Client: The site on this target poses an awkward chemical problem. It is a mostly helical surface where greasy side chains and tyrosines lie among many arginines, with a few acidic residues close by. A binder has to bury nonpolar bulk and answer positive charge along the same face. The target is a DUF2383 domain-containing protein from Gammaproteobacteria, and the binder is an 80-residue minibinder.
Target sequence: MKTRQAADNPMRFEQVKEVLEHVIDYHRELAAEYRKLAKQAHDGRVRMLLIYLADHEDRMRTGLERYQSGDHRSVLNTWMQNAPDLGHPKILEELKGCLCCTSVEEVLELAEKIHDTLTDMYRTLASHAAIADERLLFESLADRQLAENRRLSRDAARLDMY
Starting binder sequence: NKIVDAIFKILFDIFMELRFIESAAEDELFFFTLINGKDTKENKKKKKELEDFLALVKEVNEEFDPVDDEMLEILHKLKQ

Predicted structure:
């Protein structure tokens, strides 16, 4: 006999649209935390880099919101069997209270970790996809996170030299 | 040295502004493609415009650095 607490266990069905609402919330909260750190930053370079990261997260949020409002019901209404518990906010906990982000290098290391975590999250979602279009959506989002990491890696040495 | 620190900040800001533009352009192309999958004439034209802009920004960012390596070395020596 299931209790009310048992209904919160990770073995559940969610529609893609509900999963995307959680993902949108993650990006919103990441942007907010980056901006909070930017307000606390002592170094103008650190502050600007954190704003850059926040802007990217906001574009991910708004882009996914636009996807949800578009003509994508066949994907959005798909049910995900055994939808992963999106790991409740471990990614955000690592970002919150990061008082050691006092240098460009430390911010770049934090960003790399967050992008890796998001890449893994999207790949996990893709692995649970029921249809090809759903898998393509999440694989594309994972690839976007990986590409952003590669951009930061391309520029990291020069950013450290300034 | 206060002047040298200000110069580095300005160089950093110029470098980063170009990366703001590249990141935004890449995200816009990504989401335009994801959201507007229908292969209409209007979508093809807009996608091409976004692709051309991103390619231009990437070319600028590959070739542009606000200061060359020689000048950067000089600035670091002045910072000591």
């Amino acid at each position: 006999m299931k209790t009310r607490q048992a209904a919160d266990n990770p073995m559940r069905f969610e529609q893609v649209k509900e999963v995307l609402e959680h993902v949108i919330d993650y990006h919103r909260e990441l942007a907010a935390e980056y901006r909070k750190l930017a307000k606390q930053a002592h170094d103008g370079r650190v502050r600007m880099l954190l704003i850059y990261l926040a802007d990217h997260e906001d574009r991910m949020r708004t882009g996914l919101e636009r996807y949800q409002s578009g003509d994508h019901r066949s994907v959005l209404n798909t049910w995900m069997q055994n939808a992963p518990d999106l790991g409740h906010p471990k990614i955000l906990e690592e970002l919150k209270g990061c008082l050691c982000c006092t240098s460009v290098e430390e911010v770049l290391e934090l960003a790399e970790k967050i992008h890796d975590t998001l890449t893994d999250m999207y790949r996990t979602l893709a692995s649970h996809a029921a249809i090809a279009d759903e898998r393509l959506l999440f694989e594309s989002l994972a690839d976007r996170q990986l590409a952003e990491n590669r951009r930061l890696s391309r520029d990291a040495a020069r950013l450290d030299m300034y | 040295n206060k002047i040298v620190d200000a110069i580095f900040k300005i160089l950093f800001d110029i470098f980063m502004e170009l990366r703001f533009i590249e990141s935004a352009a890449e995200d816009e192309l990504f989401f335009f493609t994801l959201i507007n999958g229908k292969d209409t004439k209007e979508n093809k034209k807009k996608k091409k415009e976004l692709e051309d802009f991103l390619a231009l920004v990437k070319e600028v960012n590959e070739e542009f650095d606000p200061v060359d390596d020689e000048m950067l070395e000089i600035l670091h020596k002045l910072k000591q």

Consultant: One caution applies throughout: the structures and binding outcomes discussed here are all computed, and none is a laboratory measurement. The starting binder lays its first helix along the site, while its second helix reaches the target's Arg158, Met161 and Tyr162. Each round is compared with the best design so far, which at first is the starting binder.

Client: Can you tell me whether binding gets worse or better with F15Q, E26M, D27E and I35Y, all in the first helix?

Consultant: Much worse, most likely, so the starting binder remains the reference. Binder Phe15 lies against target Asp155, Arg158, Leu159 and Tyr162, but Gln15 keeps only Leu159. Glu26 forms salt bridges with target Arg144 and Arg151; Met26 still touches both but cannot pair with their charge, which may be part of the cost. Glu27 keeps Asp27's salt bridges to Arg59 and Arg144, and Tyr35 keeps the backbone hydrogen bond to His72. The four mutations come together, so none can be singled out.

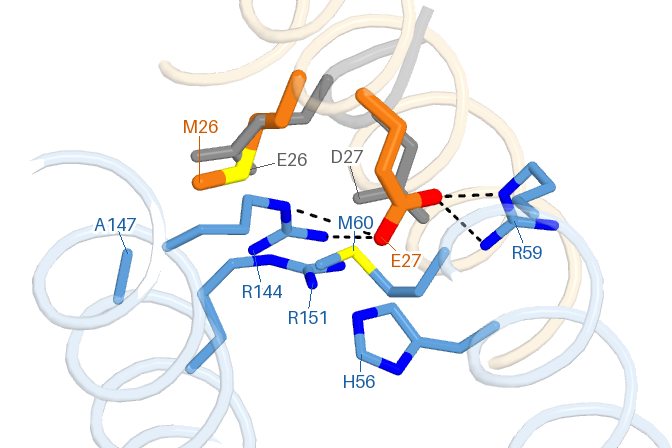
Binder mutations D27E and E26M beside target His56, Arg59, Arg144 and Arg151, with the old side chains gray, the new ones orange and the target's residues blue. Only one of the repeated predictions is pictured each time, with dashes for its possible hydrogen bonds; the discussion ignores those that don't recur across predictions.

Client: Does combining E22L and F31L in the first helix with V67I in the second impair binding?

Consultant: No; predicted binding is left intact, and the best design so far stays unchanged. Glu22 loses its salt bridges with target Arg151 and Arg154, though Leu22 still rests on Arg151. Phe31 covers target Met60, Gly63 and Leu64, whereas Leu31 covers Arg59 and Gly63. At position 67, the backbone hydrogen bond to Arg158 disappears. Leu31 is still nonpolar, which may help this set hold its level.

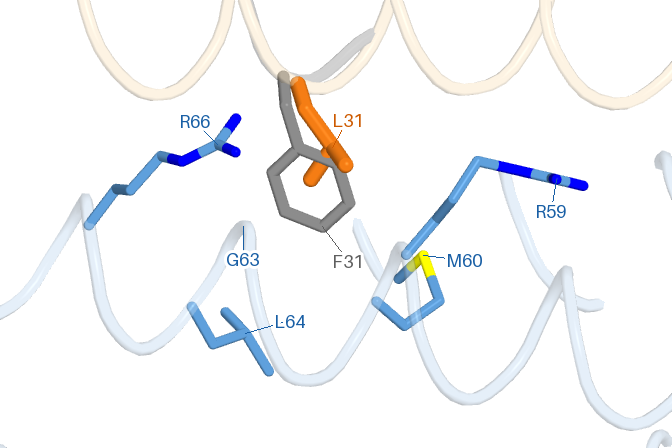
Binder mutation F31L beside target Arg59, Met60, Gly63, Leu64 and Arg66.

Client: Is the variant with F12M, D27N, F30L and F31M, all in the first helix, predicted to strengthen or weaken binding?

Consultant: Predicted to weaken it, by a large margin, so none of these is kept. Phe12 spans target Arg45, Met48, Val104, Leu159 and Tyr162; Met12 keeps only Met48 and Tyr162. Leu30 loses Leu141, and Met31 is left with Gly63 alone. Asn27 still touches Arg59 but has no charge, so the salt bridges to Arg59 and Arg144 go. That lost charge is a likely contributor, though the round cannot separate it from the trimmed aromatics.

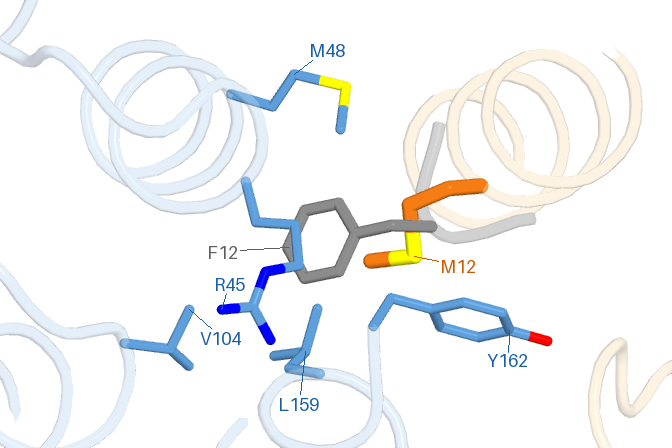
Binder mutation F12M beside target Arg45, Met48, Val104, Leu159 and Tyr162.

Client: In the computational model, do L11H, F12Y, E17N and A24K, spread along the first helix, tighten or loosen the complex?

Consultant: Neither; the modelled complex holds about as well as before, and the reference does not move. Tyr12 keeps most of Phe12's neighbors, losing Val104 but adding a hydrogen bond to the backbone of target Arg45. His11 and Asn17 nearly lose touch with Tyr162 and Met48, respectively. Lys24 still lies against Arg59, as Ala24 does. Tyr12 remains aromatic, which probably helps preserve that part of the interface.

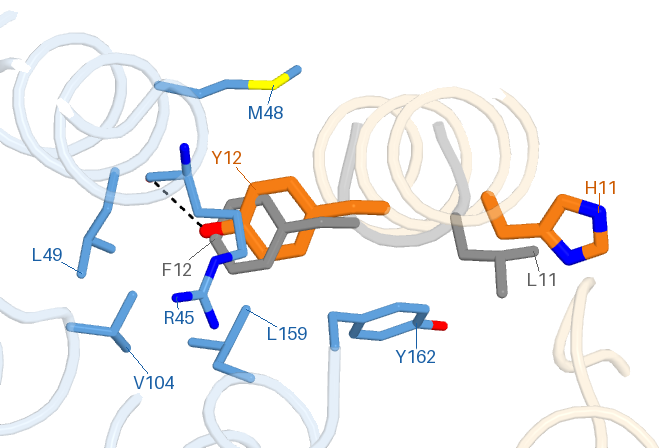
Binder mutations F12Y and L11H beside target Arg45, Met48, Leu159 and Tyr162.

Client: What would you expect if F20P and E26D in the first helix, plus V67D in the second, were applied and tested?

Consultant: Expect weaker binding, likely, so the starting binder is still the one to beat. Phe20 fills a patch formed by target Met48, Ile51, Tyr52 and Asp55, while Pro20 only grazes Tyr52. Asp26 retains the salt bridges to Arg144 and Arg151. Asp67 has no steady contact, so Val67's backbone hydrogen bond to Arg158 is gone. The loss of bulk at position 20 is a plausible cause, but the mutations are not tested apart.

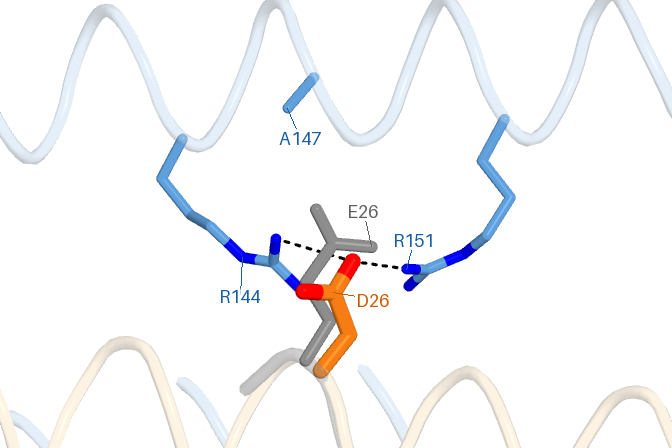
Binder mutation E26D beside target Arg144, Ala147 and Arg151.

Client: Report the expected outcome of F12L, R19Q, E22D and F31M, again all in the first helix, relative to the best design so far.

Consultant: Likely comparable to the reference, so nothing is carried forward. Leu12 keeps target Met48 and Tyr162 but gives up Arg45, Val104 and Leu159. Arg19 pairs with target Asp155 while sitting near the positive charge of Arg154; Gln19 gives up that pairing and touches Tyr52 and Asp155. Asp22 loses Glu22's contacts altogether, and Met31 keeps Met60 and Gly63. The contacts alone do not explain why so many losses leave the prediction level.

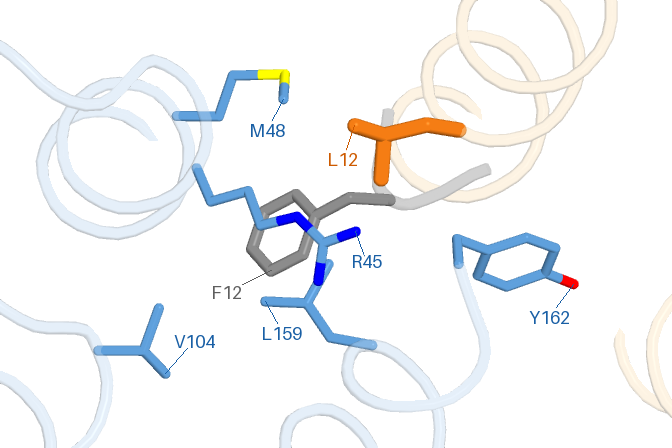
Binder mutation F12L beside target Arg45, Met48, Val104, Leu159 and Tyr162.

Client: Does binding get worse or better with M16E, D27E and F31Y in the first helix?

Consultant: Much worse, most likely, and the reference stands. The model cannot place this variant reliably on the target, so its new contacts are unknown. In the reference, Met16 nestles among target Met48, Leu49, Tyr52 and Leu159; Asp27 engages His56, Arg59 and Arg144; and Phe31 covers Met60, Gly63 and Leu64. A charged glutamate in Met16's largely nonpolar surroundings is a reasonable suspect, but not an isolated one.

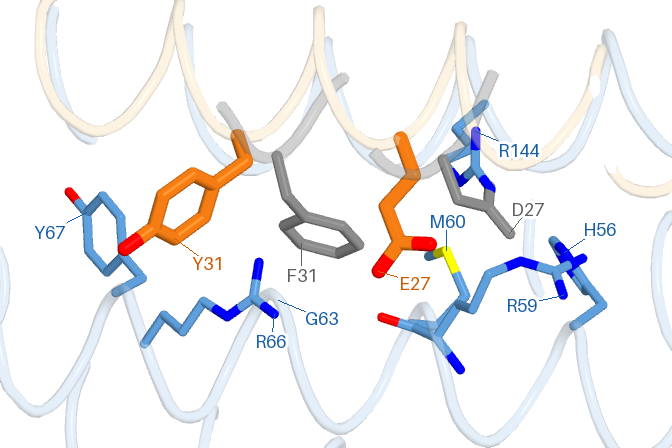
Binder mutations D27E and F31Y beside target His56, Arg59, Met60, Gly63 and Arg144.

Client: Does a set with F15T in the first helix, K38N in the loop, and V67K and L72Q in the second helix impair binding?

Consultant: No; predicted binding is left about where it was, and the reference is unchanged. That is surprising from the contacts. Thr15 keeps only target Leu159 from Phe15's surroundings. Gln72 loses Leu72's hold on Met161 and Tyr162, Lys67 loses the backbone hydrogen bond to Arg158, and Asn38 has no steady contact. Elsewhere, binder Ser23 gains a hydrogen bond to Glu148, but nothing here clearly accounts for the level result.

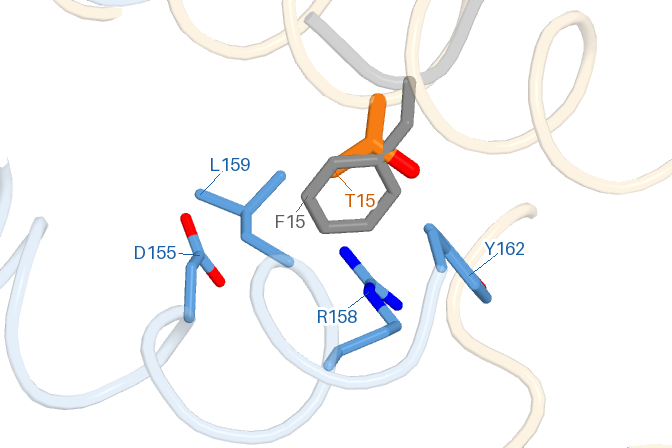
Binder mutation F15T beside target Asp155, Arg158, Leu159 and Tyr162.

Client: Is the variant with R19Q and E22L in the first helix and E59K in the second predicted to strengthen or weaken binding?

Consultant: Predicted to strengthen it. All three mutations are carried forward, and this becomes the best design so far. Gln19 gives up Arg19's salt bridge with target Asp155, touches Tyr52 and hydrogen-bonds to Arg151. Leu22 loses Glu22's salt bridges but still rests on Arg151. Position 59 has no steady target contact before or after. Removing Arg19's positive charge from beside Arg154 may help, but the three mutations are not separated.

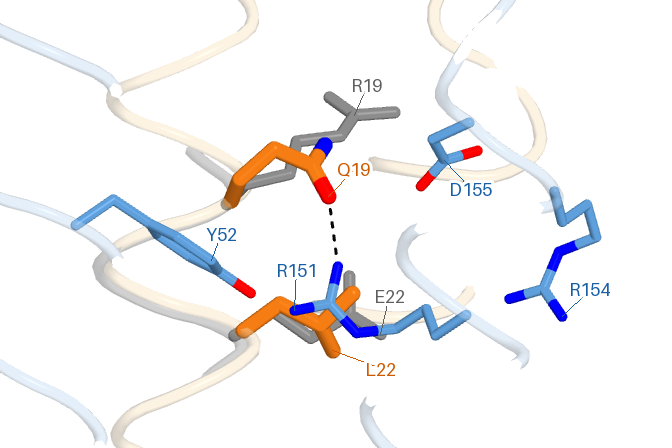
Binder mutations R19Q and E22L beside target Tyr52, Arg151, Arg154 and Asp155.

Client: Starting from that design, do F15L, M16F, Q19R and F31M in the first helix tighten or loosen the modelled complex?

Consultant: They loosen it, so the design with Gln19, Leu22 and Lys59 remains the reference. Leu15 keeps target Leu159 and Tyr162 but loses Asp155 and Arg158. Phe16 touches the same residues as Met16. Arg19 regains its salt bridge with Asp155 but gives up Tyr52 and Arg151, and Met31 loses Leu64 and Leu141. Restoring the positive charge at position 19 may contribute, though three other mutations accompany it.

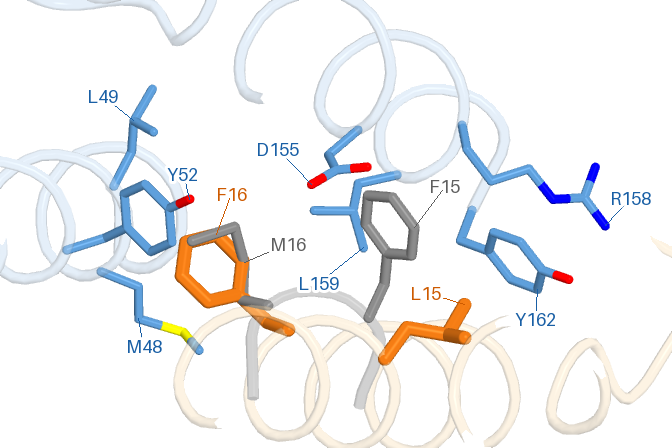
Binder mutations M16F and F15L beside target Met48, Tyr52, Asp155, Leu159 and Tyr162.

Client: What would you expect from L11Y, F30Y and F31A in the first helix with N61Q in the second?

Consultant: Expect weaker binding, probably; the reference is kept. Tyr11 still lies against target Tyr162. Tyr30 holds on to Arg144 but loses Ser140 and Leu141. Ala31 is mostly withdrawn from the patch that Phe31 covers at Met60, Gly63, Leu64 and Leu141, while Gln61 has no steady contact. Alanine's small size is a likely part of the problem, but the contribution of each mutation stays unresolved.

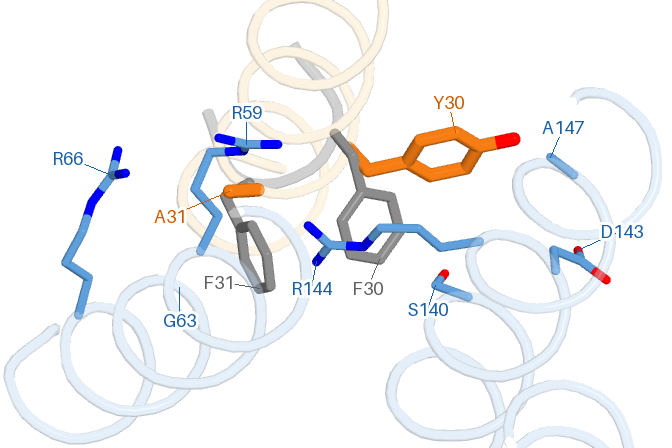
Binder mutations F31A and F30Y beside target Gly63, Arg66, Ser140 and Arg144.

Client: Report the expected outcome of F31L in the first helix with E70K and E73A in the second, relative to the best design so far.

Consultant: Likely comparable to the reference, which stays as it is. Leu31 keeps target Gly63 but loses Met60, Leu64 and Leu141. Positions 70 and 73 have no steady target contact before or after. Binder Ile35 also reaches Gly63, and Asn61 gains a hydrogen bond to Arg158. Leucine's nonpolar side chain may be enough at position 31 in this setting.

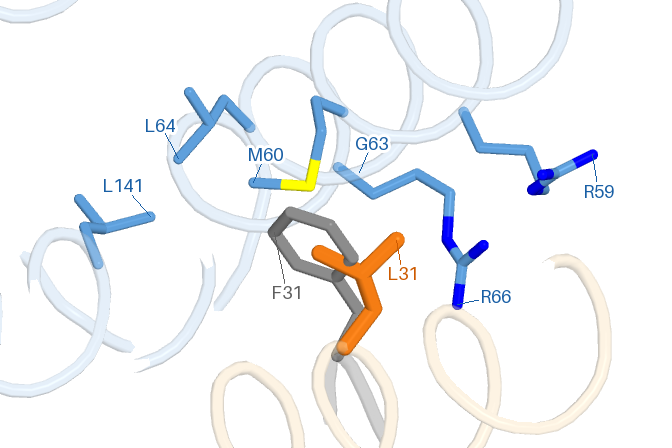
Binder mutation F31L beside target Met60, Gly63, Leu64 and Leu141.

Client: Does binding get worse or better with T33N in the first helix and K47R, L56E and V67I in the second?

Consultant: Better, most likely. All four mutations join the earlier three, giving a new best design so far. None of these positions has a steady target contact before or after. Elsewhere, binder Asp65 and Asp68 gain salt bridges with target Arg158, and Asp68 also hydrogen-bonds to Tyr162; binder Phe64 loses its backbone hydrogen bond to Arg158. The added charge pairing may help, but how the mutations bring it about is not clear from the contacts.

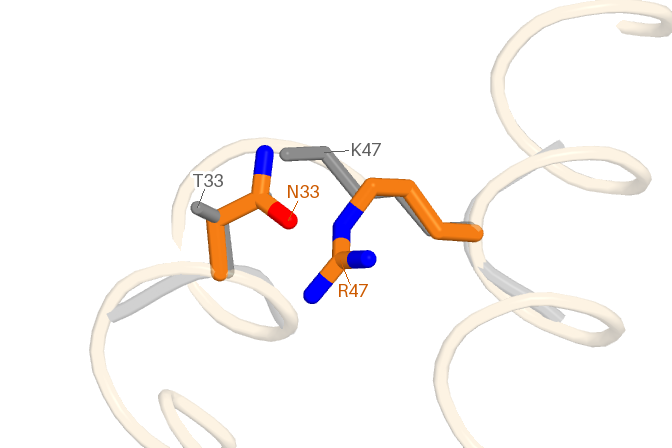
Binder mutations T33N and K47R, with no target residue close enough to be drawn.

Client: Do F15D, M16A and F20V in the first helix impair binding?

Consultant: Yes, predicted binding is impaired, so the reference holds. Asp15 pairs with target Arg154 but sits near the negative charge of Asp155 and loses Phe15's contacts with Arg158, Leu159 and Tyr162. Ala16 scarcely reaches Met48, and Val20 only skims Tyr52, where Met16 and Phe20 make broader contact. Lost nonpolar bulk is the likely theme, with no way to divide the blame.

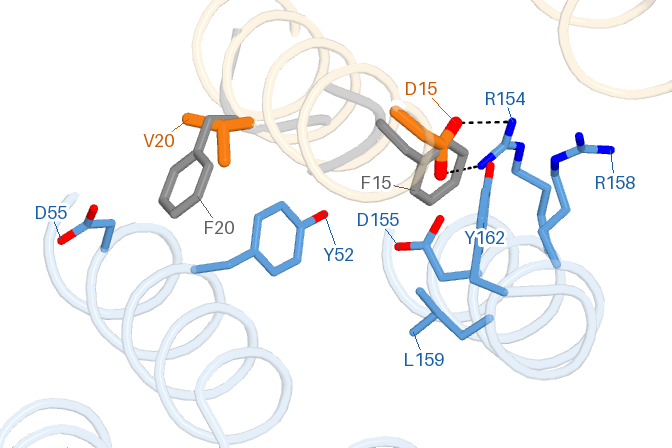
Binder mutations F15D and F20V beside target Tyr52, Arg154, Asp155, Leu159 and Tyr162.

Client: Is the variant with V4I and I7G in the first helix, G37P in the loop and D68L in the second helix predicted to strengthen or weaken binding?

Consultant: Neither; predicted binding stays about the same, and none of the set is adopted. Asp68 forms a salt bridge with target Arg158 and a hydrogen bond to Tyr162. Leu68 loses both but still lies against Arg158, which may soften the loss. Positions 4 and 7 have no steady target contact, and Pro37 merely brushes His72.

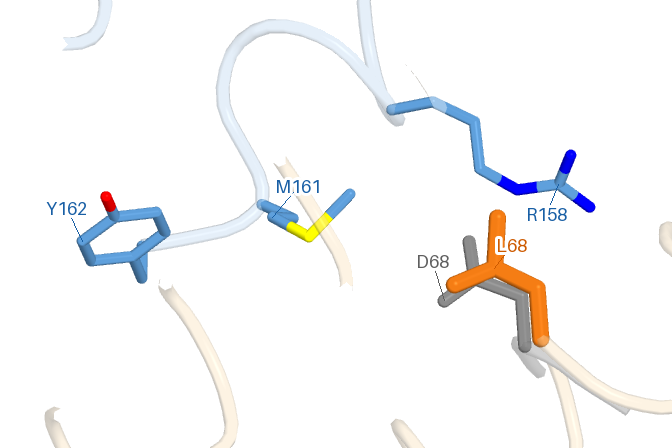
Binder mutation D68L beside target Arg158, Met161 and Tyr162.

Client: In the model, do D13L, F30W and I35A in the first helix, with H76Q in the second, tighten or loosen the complex?

Consultant: They loosen it, and the reference is retained. Trp30 keeps Phe30's contacts with target Ser140, Leu141 and Arg144, and Leu13 settles on Met48. Ala35 keeps the backbone hydrogen bond to His72 but loses Ile35's side-chain contact with Arg66, Tyr67 and His72. Gln76 loses His76's hydrogen bond to the backbone of Met161. Alanine's smaller size may matter, though position 76 changes too.

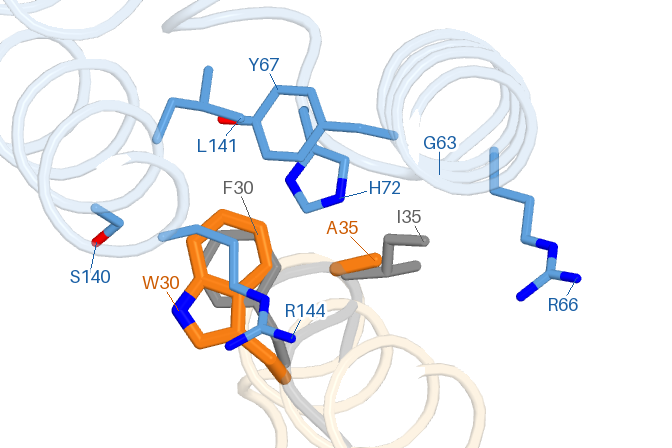
Binder mutations F30W and I35A beside target Arg66, Tyr67, His72, Leu141 and Arg144.

Client: What would you expect if L11V, F15P, L22Y and F31L, all in the first helix, were applied and tested?

Consultant: Expect much weaker binding, likely, so these are not kept. Pro15 loses every steady contact that Phe15 makes with target Asp155, Arg158, Leu159 and Tyr162. Val11 hardly meets Tyr162, Tyr22 still rests on Arg151, and Leu31 touches Arg59 and Gly63. The missing bulk at position 15 is a likely contributor, but the round does not isolate it.

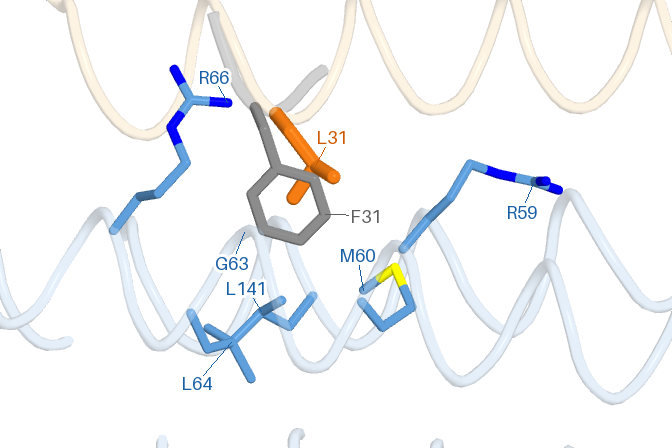
Binder mutation F31L beside target Arg59, Met60, Gly63, Leu64 and Leu141.

Client: Which design finishes as the overall best?

Consultant: The one carrying R19Q, E22L, E59K, T33N, K47R, L56E and V67I. It is predicted to bind better than the starting binder, although whether it binds in reality is unknown.
Final binder sequence: NKIVDAIFKILFDIFMELQFILSAAEDELFFFNLINGKDTKENKKKRKELEDFLAEVKKVNEEFDPIDDEMLEILHKLKQ

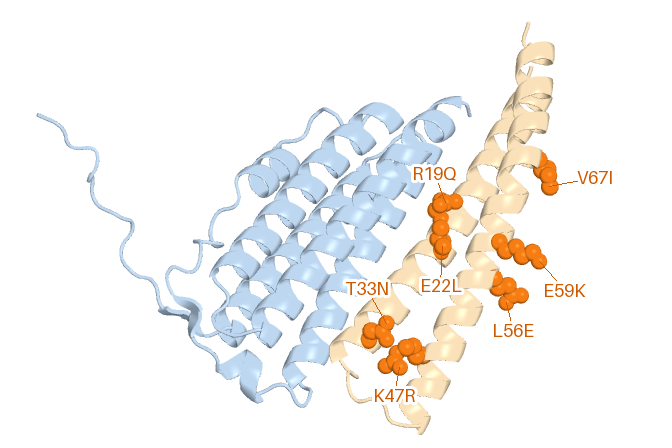
The whole final complex, with the target pale blue, the binder pale orange and the side chains that differ from the start shown as orange spheres.

Client: What, then, does this target want from a binder?

Consultant: The predictions favor a first helix that presents a broad nonpolar face with acidic residues placed to meet arginines. Phe20, Phe30 and Ile35 are worth keeping: every set that changes one of them is predicted to weaken binding. Met16 follows the same pattern, whether replaced by Glu, Phe or Ala. Phe15 is usually favored, but the set with Thr15 holds level. Position 12 appears to accept Tyr or Leu, while position 31 accepts Leu in some sets; Ala31 and Tyr31 appear only in weakened ones.

For charge, the predictions favor keeping Glu26 and Asp27 opposite target Arg59, Arg144 and Arg151. Even the conservative swaps E26D and D27E occur only in weakened sets, always with other mutations. Position 22 seems not to need an acid, since Leu22 is in the best design. Gln19 looks preferable to Arg19 near target Arg154. On the second helix, Asp65 and Asp68 can pair with Arg158, yet D68L sits in a set that holds level, so that acid may be dispensable.

What to avoid is trimming the nonpolar face, putting charge into it, or removing the acids that meet the arginines. Because the mutations always arrive in groups, these are leanings about positions, not verdicts on single changes.